User: How can a small helical binder cover a site that mixes exposed aromatic rings and prolines with charged groups? The target is an effector-binding domain-containing protein from Actinomycetota.

Target sequence: MSVEPEIVVAEPVVTAVIRRELPLAELSGFFDSAFQALPATIAAQGIEIAGPAFALYRSFTPERVDVEIGFATDRPVEPNGEVTPGKLPGGRIARLVHVGGYDGLPESWQRLHSWLGAQKLRPGSLWWEVYATKPSPEMDPAELRTELYLPLED

The 64-residue starting minibinder: DDEELEREIEYLQPLLAALFRMLYYYRKNNGDKNSESYKKAERLIEKYEKIYKEAFEEYKRRKQ

Advisor: It has to bury the greasy surfaces while leaving polar groups a partner or access to water. The binder's first helix lies along target F31, F35, Y102 and Y131, and its second reaches the loop around target P137. Every structure and binding outcome here is computed, not measured. Each mutant of the binder is compared with the incumbent, the best design so far.

User: Would P to R at position 14, Y to F at 25 and K to R at 63 disrupt binding?

Advisor: Yes, predicted binding is weaker. The binder docks differently: position 14 leaves target F31, F35 and Y131 to hydrogen-bond with H113, position 25 moves to the target's P135 loop, and position 63 loses target P137. No single mutation can be blamed.

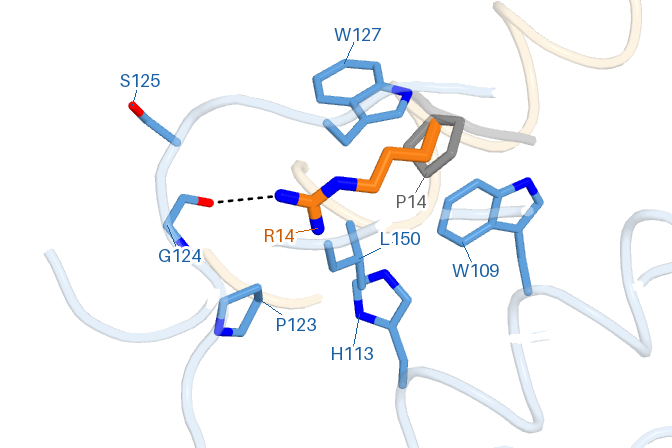
P to R at 14 near target W109, H113 and W127, with the old side chain gray, the new one orange and target residues blue. Dashes in these pictures mark polar contacts in a single prediction; some don't hold up in repeat predictions, and the text doesn't count them.

User: Will Y to W at position 26 let the binder engage more strongly?

Advisor: No, less strongly in the model. The tyrosine rests on target L24, whereas tryptophan finds no steady partner. The binder shifts and its A17 loses target Y102 and Y131, suggesting that the larger ring fits poorly.

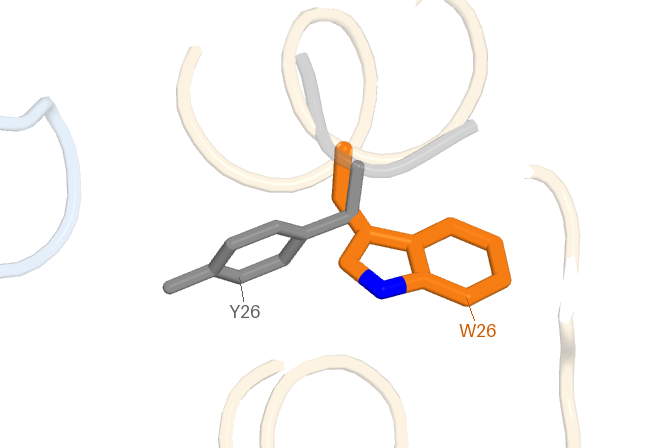
Y to W at 26, with no target residue close enough to draw.

User: True or false: P to K at position 14, A to L at 17 and F to R at 20 change binding very little.

Advisor: False; predicted binding deteriorates. In a different binding mode, positions 14 and 17 abandon target Y131, and position 20 swaps target Y102 for the helix around L24. Charged side chains may suit the original aromatic contacts poorly.

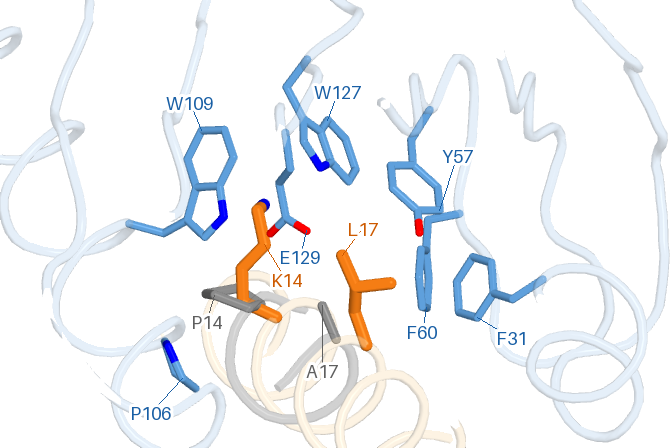
P to K at 14 and A to L at 17 among target Y57, F60, W109 and W127.

User: Would one anticipate weaker predicted binding with Y to F at position 11, A to N at 17 and Y to F at 24?

Advisor: Yes, far weaker binding is predicted. The phenylalanines keep target F35 and P106, respectively, but N17 gives up target Y102 and Y131 for L105 and a hydrogen bond to E129. Burying an amide may be costly, though the lost hydroxyls could also matter.

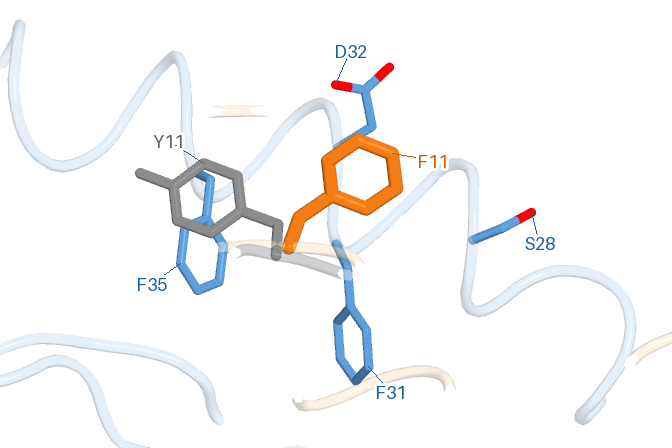
Y to F at 11 beside target F31, D32 and F35.

User: What would you expect from M to D at position 22, L to I at 44 and F to V at 56?

Advisor: Much weaker binding is expected; the model cannot place the binder reliably. Binder M22 normally covers target L24 and L27, F56 meets target M139, and L44 only grazes the target. A carboxylate among leucines and a lost ring are both plausible causes.

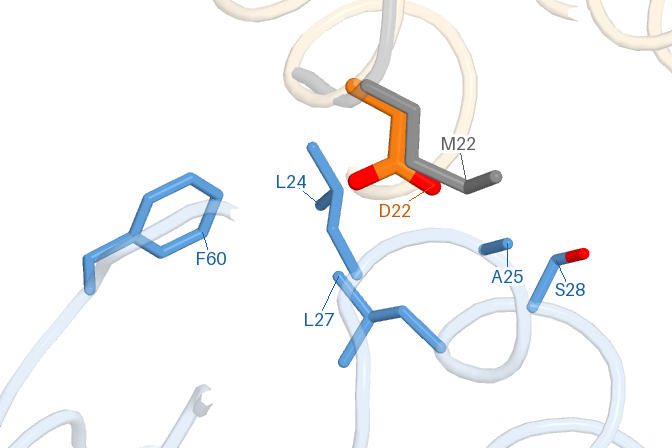
M to D at 22, overlaid on the earlier complex near target L24, A25 and L27.

User: With E to I at position 6, E to Y at 10 and Q to L at 13, does the binder hold on as well?

Advisor: No, it is predicted to hold far less well, with no dependable docking. Originally E10 lies against target P135, while E6 and Q13 only brush the surface. These light contacts do not explain so large a loss.

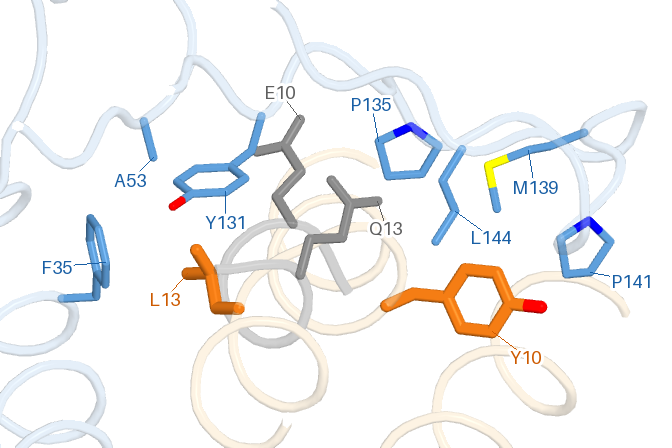
Q to L at 13 and E to Y at 10, overlaid on the earlier complex near target F35, Y131 and P135.

User: Would P to A at position 14 alone disrupt binding?

Advisor: Yes, computed binding is weaker. Alanine keeps target F35 and Y131 but loses F31, and binder E10 and Y59 slip off the target's proline-rich loop. Proline's ring may fill this aromatic patch better here.

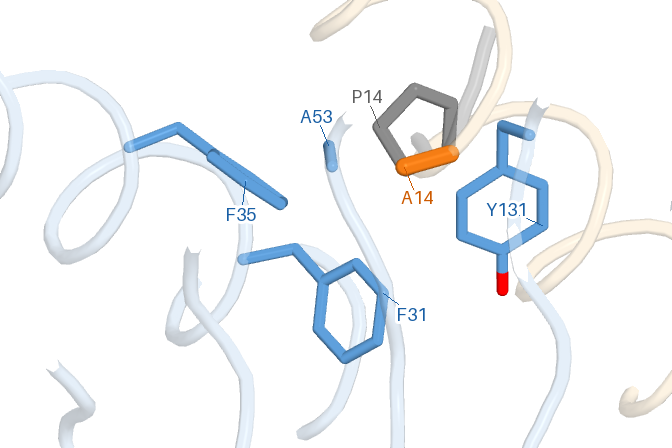
P to A at 14 beside target F31, F35 and Y131.

User: Will Y to L at position 26 let it engage more strongly?

Advisor: Yes, more strongly by prediction, and this mutant becomes the incumbent. Position 26 moves from target L24 to P62, while binder R7, E10 and Y11 gain contacts along the target's F31 to Q36 stretch. A smaller, nonaromatic side chain seems to let the helix settle better, despite lost contacts at binder A17 and A18.

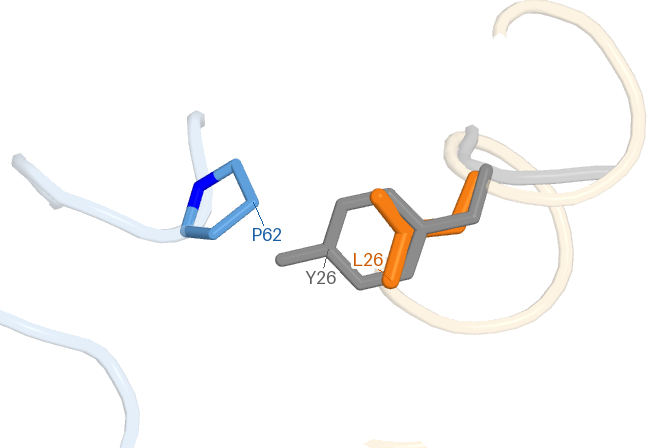
Y to L at 26 beside target P62.

User: True or false: Q to M at position 13, R to S at 21 and M to I at 22 change little.

Advisor: False; modelled binding deteriorates. Position 13 loses its hydrogen bond to target Y102, and position 22 loses target F60 and P62. Serine replaces arginine's salt bridge to target E129 with hydrogen bonds to E129 and W109. The binder shifts, and the effects cannot be separated.

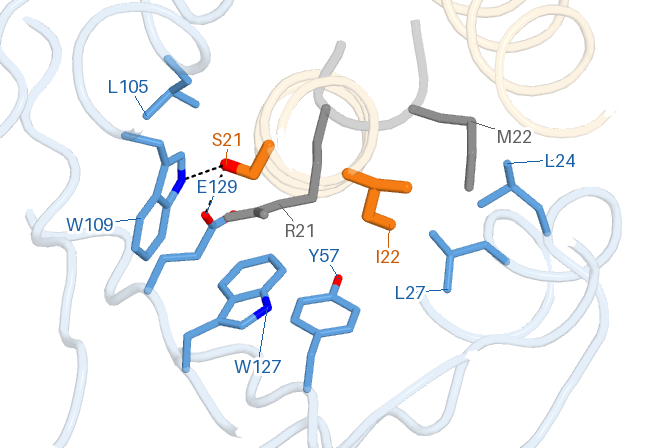
R to S at 21 and M to I at 22 near target L24, Y57, W109 and E129.

User: Would one anticipate weaker predicted binding with R to E at position 7, A to L at 17 and K to L at 28?

Advisor: Yes, much weaker binding is predicted, and no reliable complex forms. In the incumbent, R7 lies on target F35 and Q36, A17 sits against target Y102, and K28 hardly makes contact. Each larger residue tried at 17 accompanies a loss, suggesting limited room, though none is tested alone.

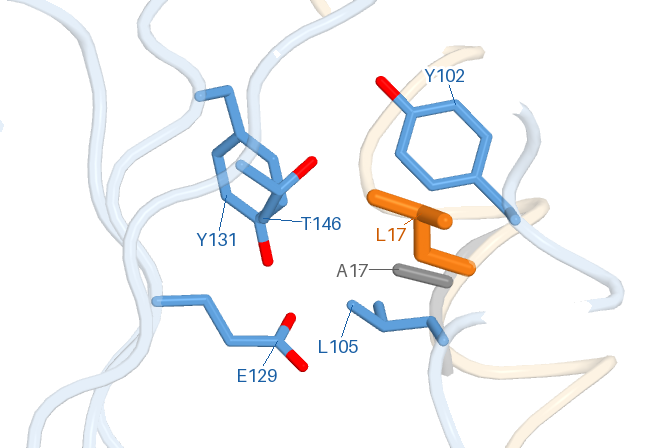
A to L at 17, overlaid on the earlier complex near target Y102, E129 and Y131.

User: What would you expect from L to F at position 26, R to M at 27 and F to Y at 56?

Advisor: Far weaker binding is expected. Position 26 loses target P62, position 56 loses target M139, and position 27 has no steady partner before or after. As the binder shifts, its R21 also leaves target W109 and W127. Either new ring could be responsible.

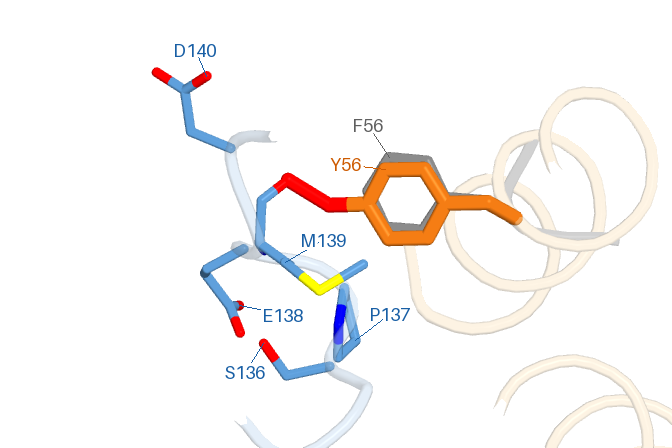
F to Y at 56 near target P137, E138 and M139.

User: With L to I at position 16, A to F at 18 and F to A at 20, does it hold on as well?

Advisor: No, far less well in the prediction. The binder sits differently: positions 16 and 20 leave target Y102 for the region around L24 and L27, while F18 moves from target F60 to Y102. Relocating the large ring probably spoils the helix's match to the surface.

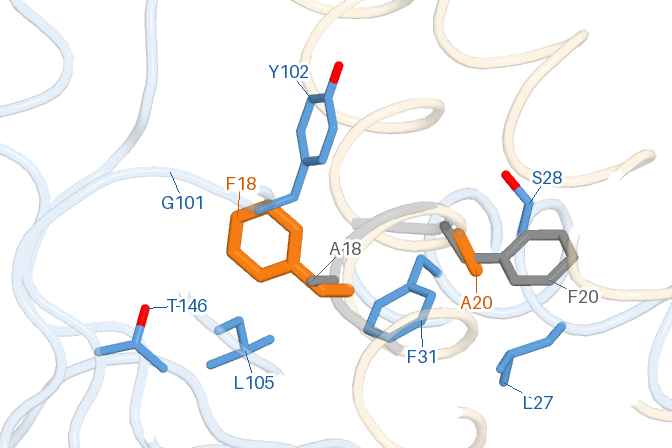
F to A at 20 and A to F at 18 near target L27, F31, Y102 and L105.

User: Would I to A at position 9, E to Q at 10 and F to Y at 56 disrupt binding?

Advisor: Yes, severely, according to the prediction, which finds no trustworthy placement. The incumbent's I9 and E10 touch target P135 and its F56 touches target M139, so altering them together may release that loop.

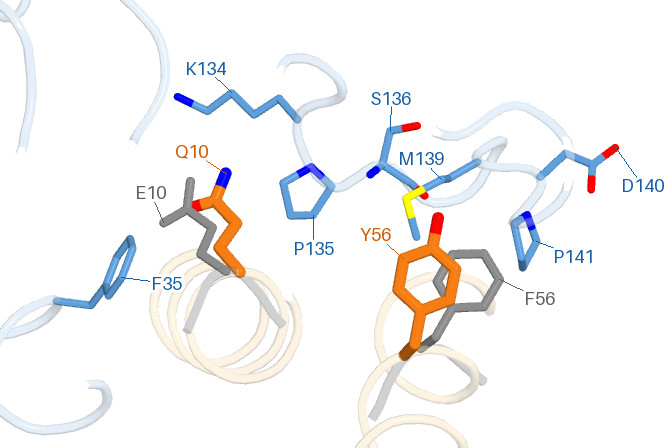
F to Y at 56 and E to Q at 10, overlaid on the earlier complex near target F35, P135 and M139.

User: Will P to A at position 14 strengthen engagement now that the binder carries L26?

Advisor: No, predicted binding is about as strong, and the incumbent stays. Alanine loses target I69 but this time keeps F31 along with F35 and Y131. That may be why the same mutation is tolerated in this background.

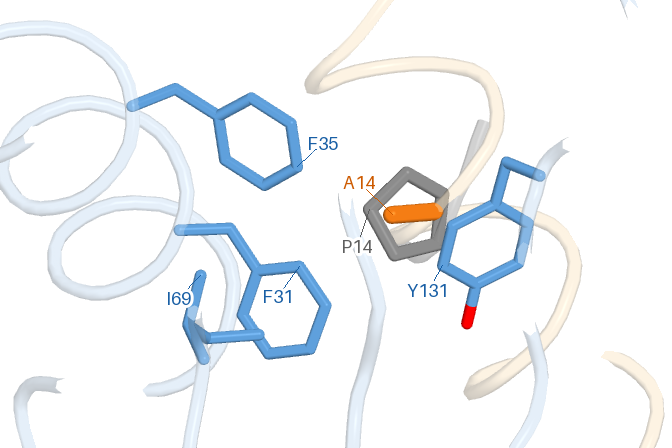
P to A at 14 among target F31, F35, I69 and Y131.

User: True or false: R to S at position 21, K to L at 40 and Y to E at 48 change little.

Advisor: False; predicted binding improves, and all three carry forward. Serine again trades the salt bridge for hydrogen bonds to target W109 and E129. Where lysine only grazes target A25, L40 makes a nonpolar contact with target L24, and E48 keeps tyrosine's hydrogen bond to target S28. Binder Y24 also gains target W109 and H113. Since S21 also appears in a mutant that fares worse, it cannot be credited alone.

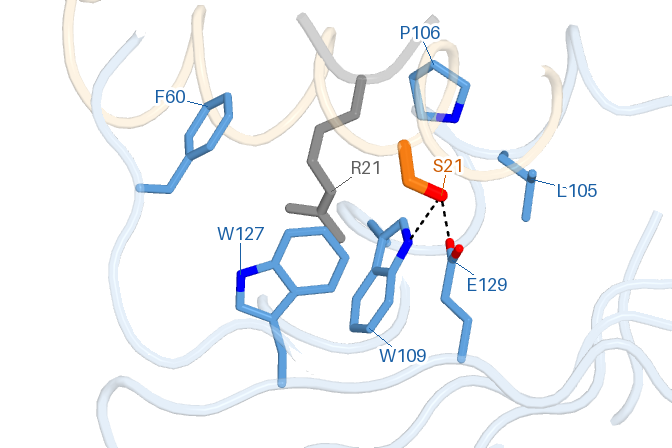
R to S at 21 near target W109, W127 and E129.

User: Would one anticipate weaker predicted binding with F to W at position 20?

Advisor: No, comparable binding is predicted, and phenylalanine stays. Tryptophan keeps target Y102, D103 and L105 and adds P106, so there appears to be room for a bigger ring but little reward.

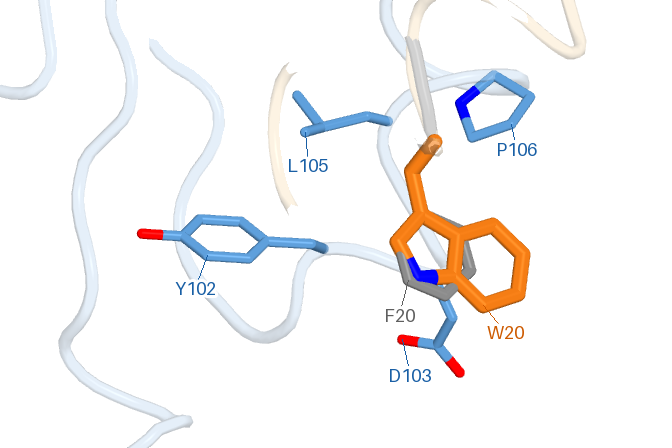
F to W at 20 against target Y102, D103, L105 and P106.

User: What would you expect from F to Y at position 56 alone?

Advisor: Much weaker binding is expected. Phenylalanine nestles against target S136, P137 and M139, but tyrosine has no lasting contact and the binder shifts. The added hydroxyl may be too bulky or polar for this spot, which could also contribute to the earlier losses with Y56.

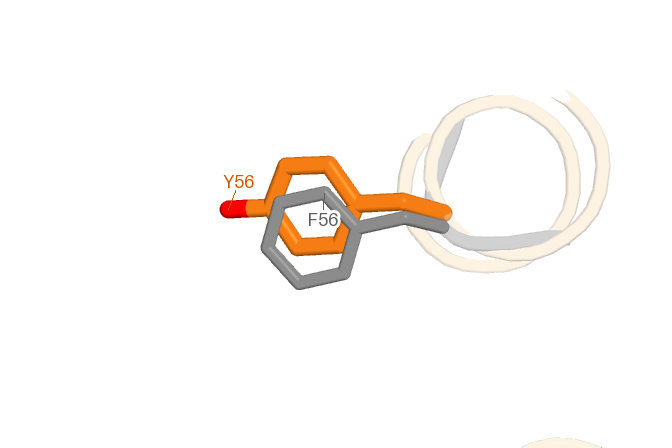
F to Y at 56, with no target residue close enough to draw.

User: Which design is best overall?

Advisor: The one with L26, S21, L40 and E48. It is predicted to bind far better than the start, with a confidently modelled interface.

Final sequence: DDEELEREIEYLQPLLAALFSMLYYLRKNNGDKNSESYKLAERLIEKEEKIYKEAFEEYKRRKQ

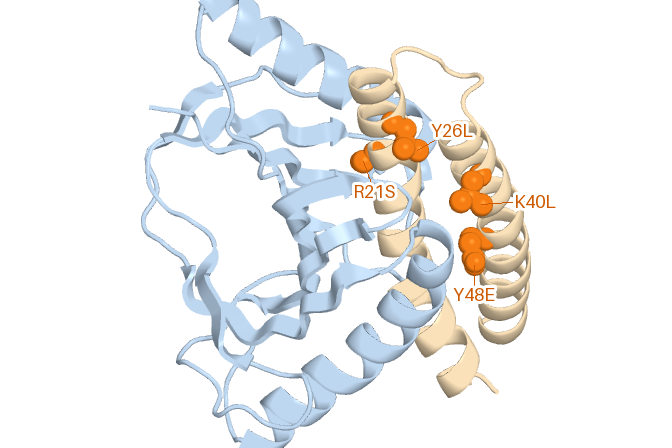
The final complex, with the target pale blue, the binder pale orange and the changed side chains as orange spheres.

User: What does this target want from a binder?

Advisor: The predictions favor a largely nonpolar first helix. That means compact P14 and A17 against target F31, F35, Y102 and Y131, an aromatic ring at 20 beside target Y102, M22 on target L27 and F60, and leucine at 26 by target P62. Binder Y11, Y24 and Y25 add aromatic cover, while Q13 hydrogen-bonds to target Y102, and S21 to target W109 and E129. On the second helix they favor phenylalanine at 56 against the target's P137 loop and, as a set with S21, L40 on target L24 and E48 at target S28.

The clearest things to avoid are tyrosine at 56 and tryptophan at 26. Charge at 14 or 22, bulk at 17 or 18 and loss of the ring at 20 also look unfavorable, but that evidence comes only from combined mutations.